Engineer: The target is a bacterial BLUF domain-containing protein, possibly just one domain of it: MHHIIYLSLAVKPFTSEQLEKLLAVARRRNTELAITGILFYGNERFLQVLEGEEEAVRAVYASIKRDPRHQNIITYANKPITQRAFTLP

The starting binder is a nanobody: DVQLVESGGGLVQAGGSLGLSCAASGTSGFILSAGWYRQAPGKQREMVATSLIFGEIKYADSAKGRFTISRDNAKNTVYLQMNSLKPEDTAVYYCNYFILNPEIGARNYWGQGTQVTVSS

Predicted starting complex, target first:
């Protein structure tokens, strides 16, 4: 079991509709990869936790870092953990 | 290690007001949410008010308009101001911190509980 925690700055503020679309795509991808976690958005910032198998979590995070909709990405954790804290993708 | 110190509680007449506070110490990482839950005898613990990391606030319907949650991030303290209290608000009130520690992950922390009793 592995987790990644990051904080980033949105390039432009997200509307509620844009956030709903983002969450729908992320939830489907995370479900397929057995990734759980949480995403907070506010003040033009994202804070996200990704939990799952190391290879899957690292691959998803690589895709997230390439996403042009945010910038100034700070990785707070990228390491093994003993158990998941979240139940939802 | 995380320690929570709750204060405030007590006995008040209906229509009165009380303030609760909960200070967290030994925290490391991100406080994802901080808030208050309550449990009346024979009932399930229920959310009363929650403040999220980026400032979103959620209230239970029973608390809206009467209760106000606030945070002092410098003191790692969350407050619940309860106005227009009713006998139905009688319960043990628990503070809750949901803390994301980069080393171990996210964990819920609960206070010991403080009794609030509202007499008619």

How does it sit?

Analyst: Every structure and outcome here is computed, and none comes from measurement. Numbering runs sequentially along each chain, with no antibody scheme.

The nanobody covers a largely hydrophobic face of the target's strands. In CDR1, F30 lies against target L47 and Y76, and L32 against target F40. In CDR2, I53 also meets F40, while F54 spreads over target F40, Y41, G42, R45 and L47. In CDR3, F98 and A106 rest on target F86, and L100 on target I5 and V49. Binder P102 has a backbone hydrogen bond with target H3, and binder E103 has one with target K79, plus a salt bridge.

Engineer: Rank F30M with F98R against the starting design. Which binds more strongly?

Analyst: The variant is predicted to be stronger and becomes the incumbent. The flexible M30 keeps target L47 and Y76 and also reaches L7. R98 still lies on target F86 and adds a hydrogen bond to the backbone of A85, which a phenylalanine side chain cannot make. Binder F54, L100 and P102 pick up target F46, L47 and Y76, respectively. The mutations arrive together, so neither gets sole credit.

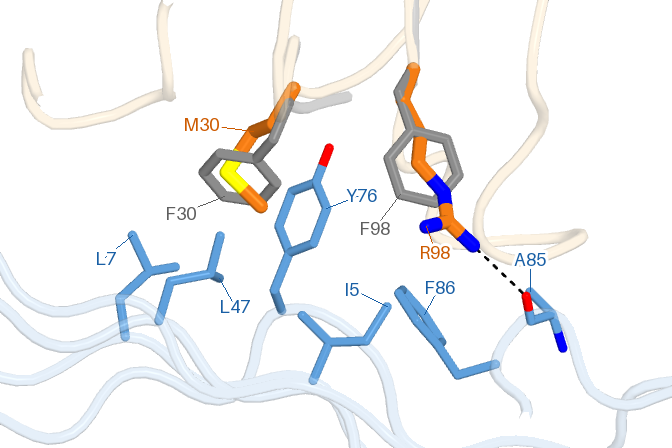
F30M and F98R near target L7, L47, Y76, A85 and F86, with old side chains gray, new ones orange and target residues blue. Each close-up shows one of several predicted models, with close polar atoms joined by dashes; the description keeps to bonds found in a majority of the models.

Engineer: What happens to binding with F54Y?

Analyst: Predicted binding decreases sharply, so F54 stays. Its ring fits against target F40 to G42 and R45 to L47. The variant has no reliable pose, so I can only infer that this site lacks room or a partner for the added hydroxyl.

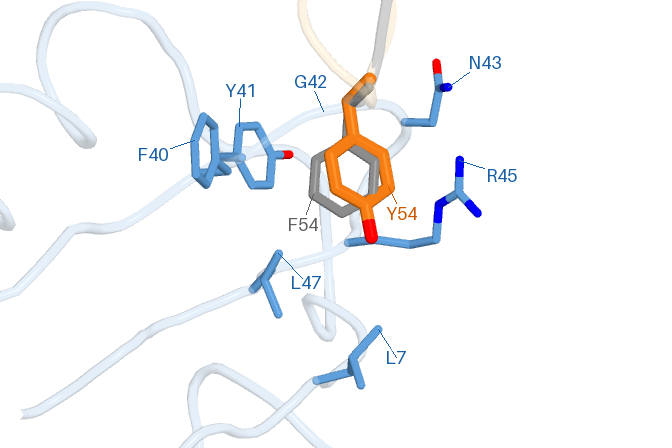
F54Y laid onto the earlier pose, beside target F40, Y41, G42, R45 and L47.

Engineer: Is N101Y expected to keep, gain or lose binding?

Analyst: It is expected to keep it, and the incumbent stands. Asparagine and tyrosine both only graze target H3 and I5, so the ring apparently adds little. Binder L100 loses contact with target L47 at no evident cost.

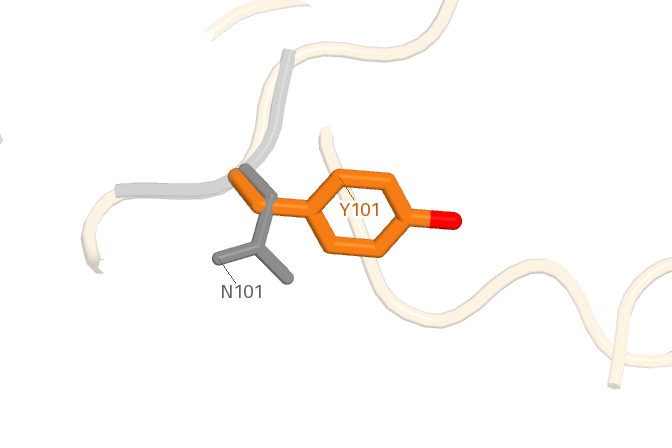
N101Y, with no target residue close enough to be drawn.

Engineer: Should G29Y with R98H be avoided?

Analyst: Yes, modelled binding drops steeply, and the pair is discarded. In the incumbent, G29 only brushes target Y76, while R98 engages target A85 and F86. Histidine may be too short for that hydrogen bond, or CDR1 may need glycine's flexibility, but the variant cannot be placed with confidence and the two effects cannot be separated.

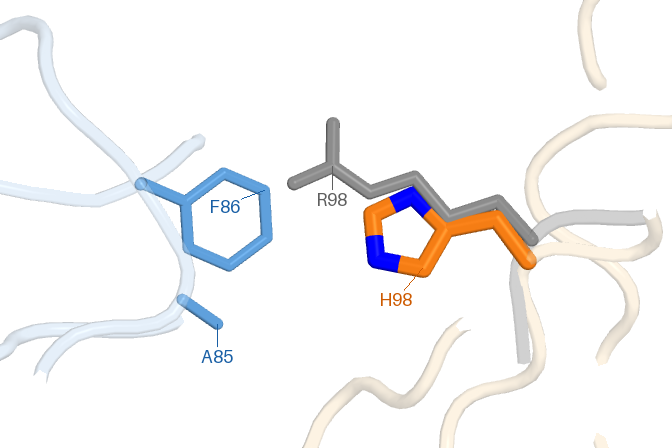
R98H beside target A85 and F86.

Engineer: Which binds more strongly, G29F with G105T or the incumbent?

Analyst: The incumbent, by a wide predicted margin. Binder G29 and G105 hardly reach target Y76 and H3, respectively, and the variant has no dependable pose, so contacts don't explain the loss. Either mutation could disturb the shape of its loop.

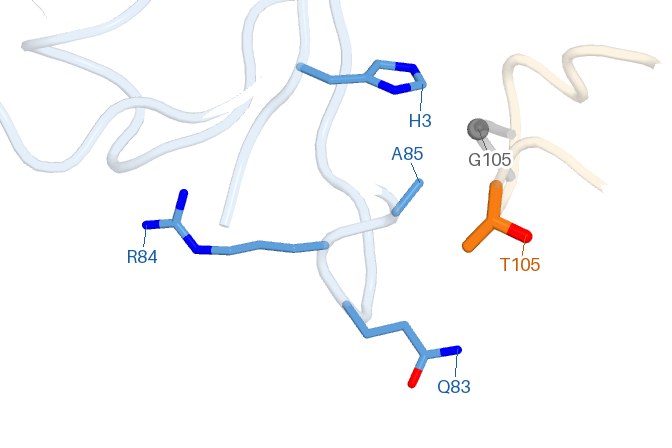
G105T near target H3, Q83, R84 and A85.

Engineer: Suppose F54Y and E103Q go in together. What happens?

Analyst: Computed binding falls heavily, with no clear placement, and neither is kept. Glutamine removes the charge behind the salt bridge to target K79. But F54Y already does great damage alone, so this step says little about E103Q.

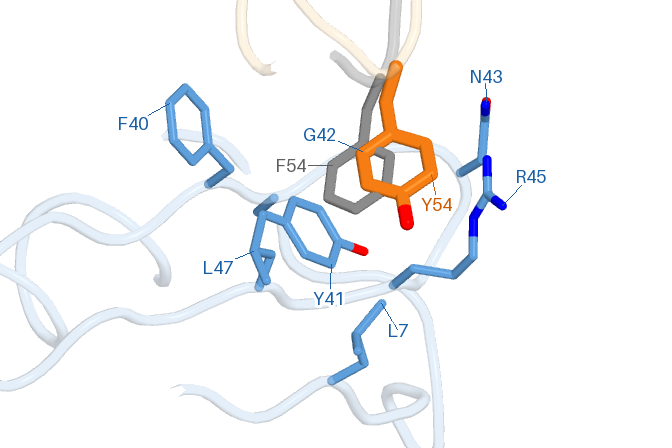
F54Y superimposed on the earlier pose, with target F40, Y41, G42, R45 and L47.

Engineer: Would I53P keep, gain or lose binding?

Analyst: It is predicted to gain binding and joins the incumbent. Isoleucine touches target F40, whereas proline touches both F40 and L47. Binder M30 gains a backbone hydrogen bond with target Y76, although binder L32 loses target F40 and binder L100 loses target L47. Proline's compact ring may suit this hydrophobic patch while steadying CDR2.

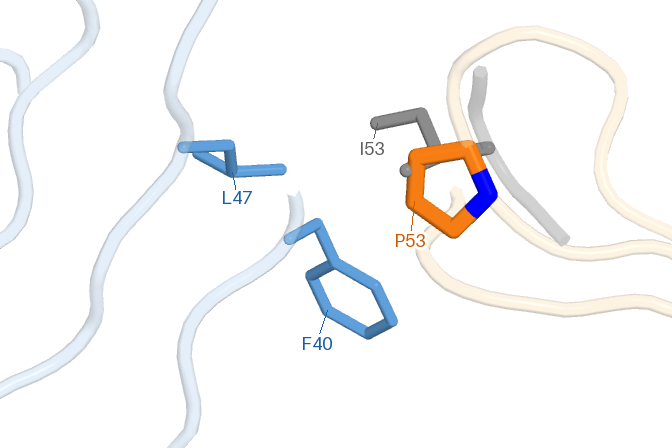
I53P beside target F40 and L47.

Engineer: Is G105P one to avoid?

Analyst: No, it boosts predicted binding and is carried forward. Glycine only skims target H3 and I81, while proline settles against I81 and Q83. Binder L32 now meets target F40 and F86, and binder L100 gains a backbone hydrogen bond with target Y76. Added surface and a stiffer CDR3 plausibly both help.

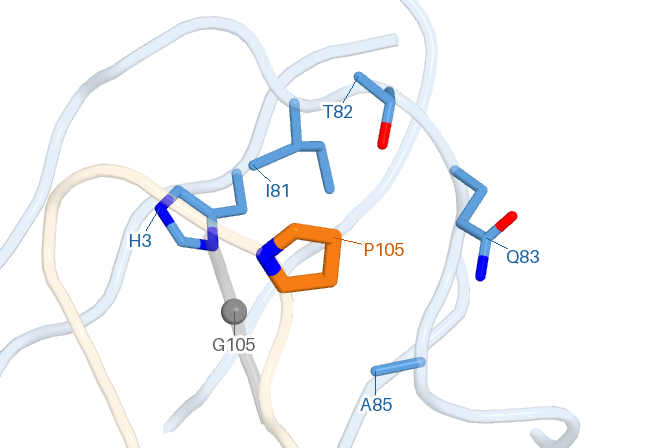
G105P near target H3, I81, T82, Q83 and A85.

Engineer: How does G29Y with L100P rank against the incumbent?

Analyst: The incumbent is computed to bind far more strongly and stays. Its L100 covers target I5 and V49 and has that backbone bond with Y76. Proline is shorter and lacks an amide hydrogen, so it could compromise both roles, though the variant's pose is uncertain. G29Y may also be responsible, since all three pairs that put a ring there fare badly.

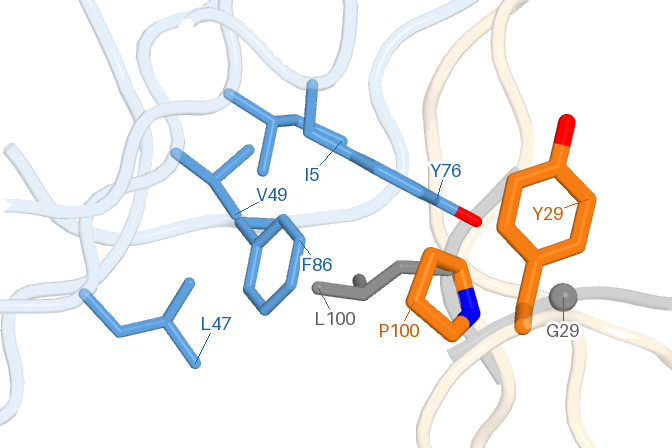
L100P and G29Y laid onto the earlier pose, with target I5, L47, V49, Y76 and F86.

Engineer: What does P102N do to binding?

Analyst: Predicted binding decreases greatly, so proline remains. P102 lies against target Y76 and A77 and has the backbone hydrogen bond with H3. No trustworthy pose emerges for asparagine, which may supply neither the nonpolar surface nor the backbone restraint.

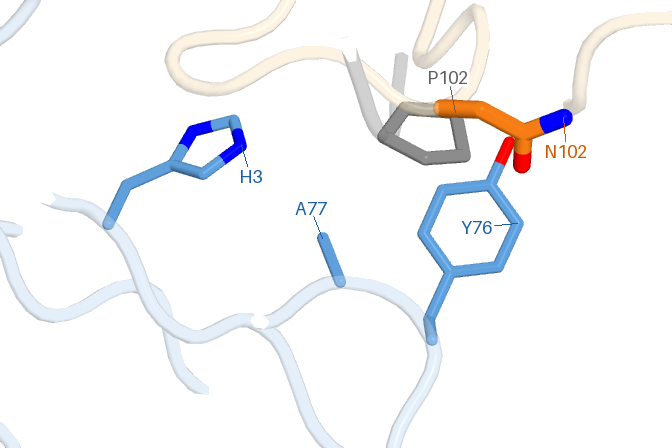
P102N overlaid on the earlier pose, near target H3, Y76 and A77.

Engineer: Is P53L likely to keep, gain or lose binding?

Analyst: It is expected to lose a great deal and is dropped. Leucine retains target L47 but gives up F40, which both proline and isoleucine reach. Binder L100 also loses its hydrogen bond with target Y76, and binder P102 its contact with target A77. Shape seems to matter here beyond hydrophobicity.

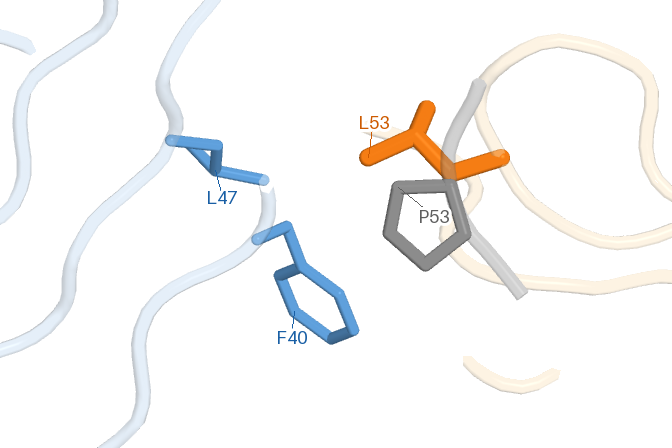
P53L beside target F40 and L47.

Engineer: Should L32E be avoided?

Analyst: Yes, computed binding drops severely, and leucine stays. L32 sits against the rings of target F40 and F86. The variant has no convincing placement, probably because burying a negative charge among those rings is costly.

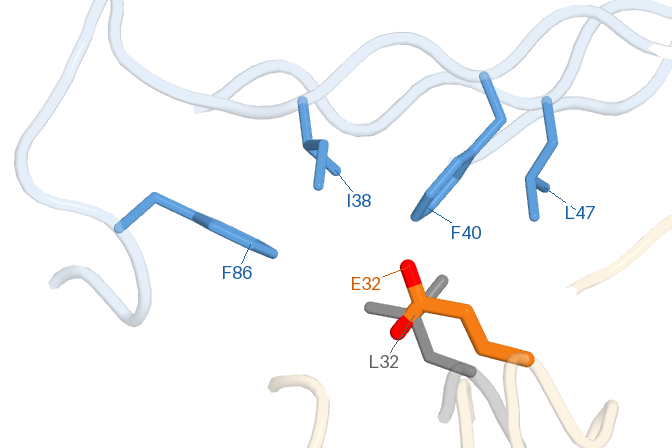
L32E near target I38, F40, L47 and F86.

Engineer: Between F54P and the incumbent, which is stronger?

Analyst: The incumbent is predicted to be much stronger and holds. The variant's pose is unresolved, but proline presumably cannot span the patch around target F40, R45 and L47 as phenylalanine does. What helps at binder position 53 does not transfer next door.

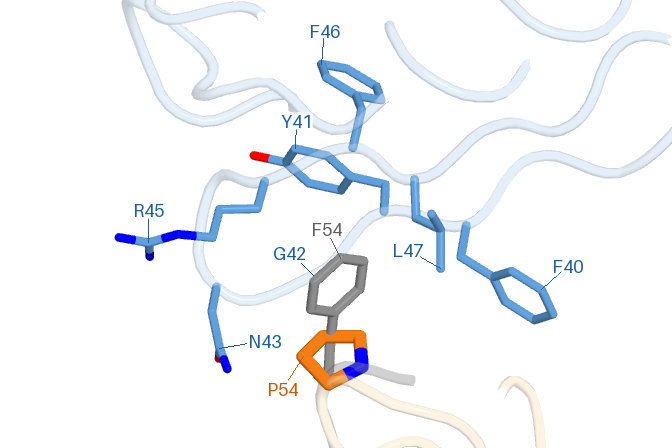
F54P laid onto the earlier pose, among target F40, Y41, G42, R45, F46 and L47.

Engineer: If P102G goes in, what happens?

Analyst: Modelled binding falls sharply, with no reliable pose, and the mutation is rejected. Glycine removes the ring that meets target Y76 and A77 and frees the backbone. Together with P102N, this suggests that proline's shape and rigidity matter here.

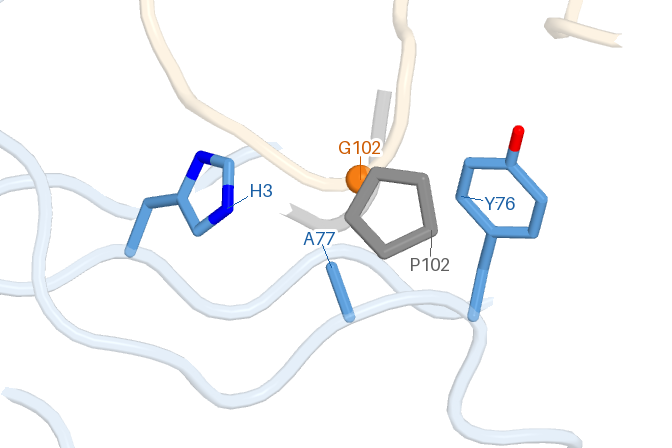
P102G superimposed on the earlier pose, near target H3, Y76 and A77.

Engineer: Does E103V keep, gain or lose binding?

Analyst: A large loss is predicted, so glutamate stays. E103 lies along target K79 and pairs with its charge, while valine only grazes target H3, P80 and I81. Binder L32 also loses target F86. The missing salt bridge is the likeliest cause.

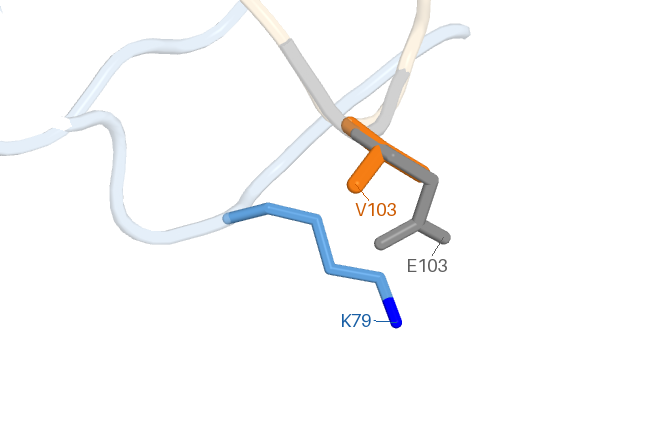
E103V with target K79.

Engineer: Should F54S with P105A be avoided?

Analyst: Yes, expected binding drops far below the incumbent's, and neither is adopted. Serine removes the ring that covers the patch around target F40, and alanine trims the one that meets target I81 and Q83. The variant cannot be placed reliably, and either loss could contribute.

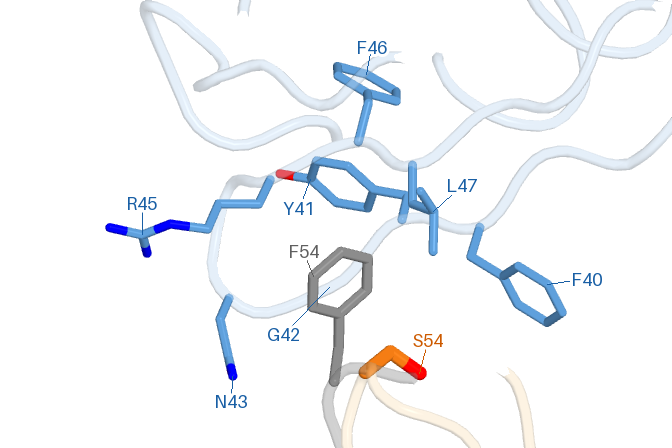
F54S overlaid on the earlier pose, among target F40, Y41, G42, R45, F46 and L47.

Engineer: Which design comes out best overall?

Analyst: The one carrying F30M, I53P, F98R and G105P: DVQLVESGGGLVQAGGSLGLSCAASGTSGMILSAGWYRQAPGKQREMVATSLPFGEIKYADSAKGRFTISRDNAKNTVYLQMNSLKPEDTAVYYCNYRILNPEIPARNYWGQGTQVTVSS

It is predicted to bind far better than the start, with a confidently modelled interface in which binder L52 also touches target F40.

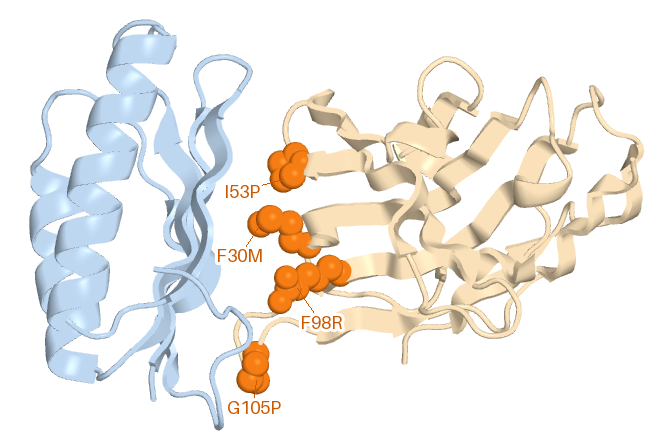
The final complex, with the target pale blue, the binder pale orange and the side chains that differ from the start as orange spheres.

Engineer: What does this target want from a binder?

Analyst: The predictions favor close-fitting nonpolar cover around target F40 and L47, from leucine at binder position 32, proline at 53 and phenylalanine at 54. In CDR3 they favor proline at 102 against target Y76 and A77, proline at 105 against target I81 and Q83, and glutamate at 103 opposite target K79. Binder M30 and R98 are favored as a pair, one meeting target L47 and Y76 and the other A85 and F86. Binder L100 and A106 add nonpolar contacts, though no step isolates them.

They argue against a negative charge at binder position 32, leucine at 53, tyrosine or proline at 54, a more flexible residue at 102 and valine at 103. Aromatic rings at 29 are suspect, though seen only alongside other mutations, and tyrosine at 101 brings no predicted gain.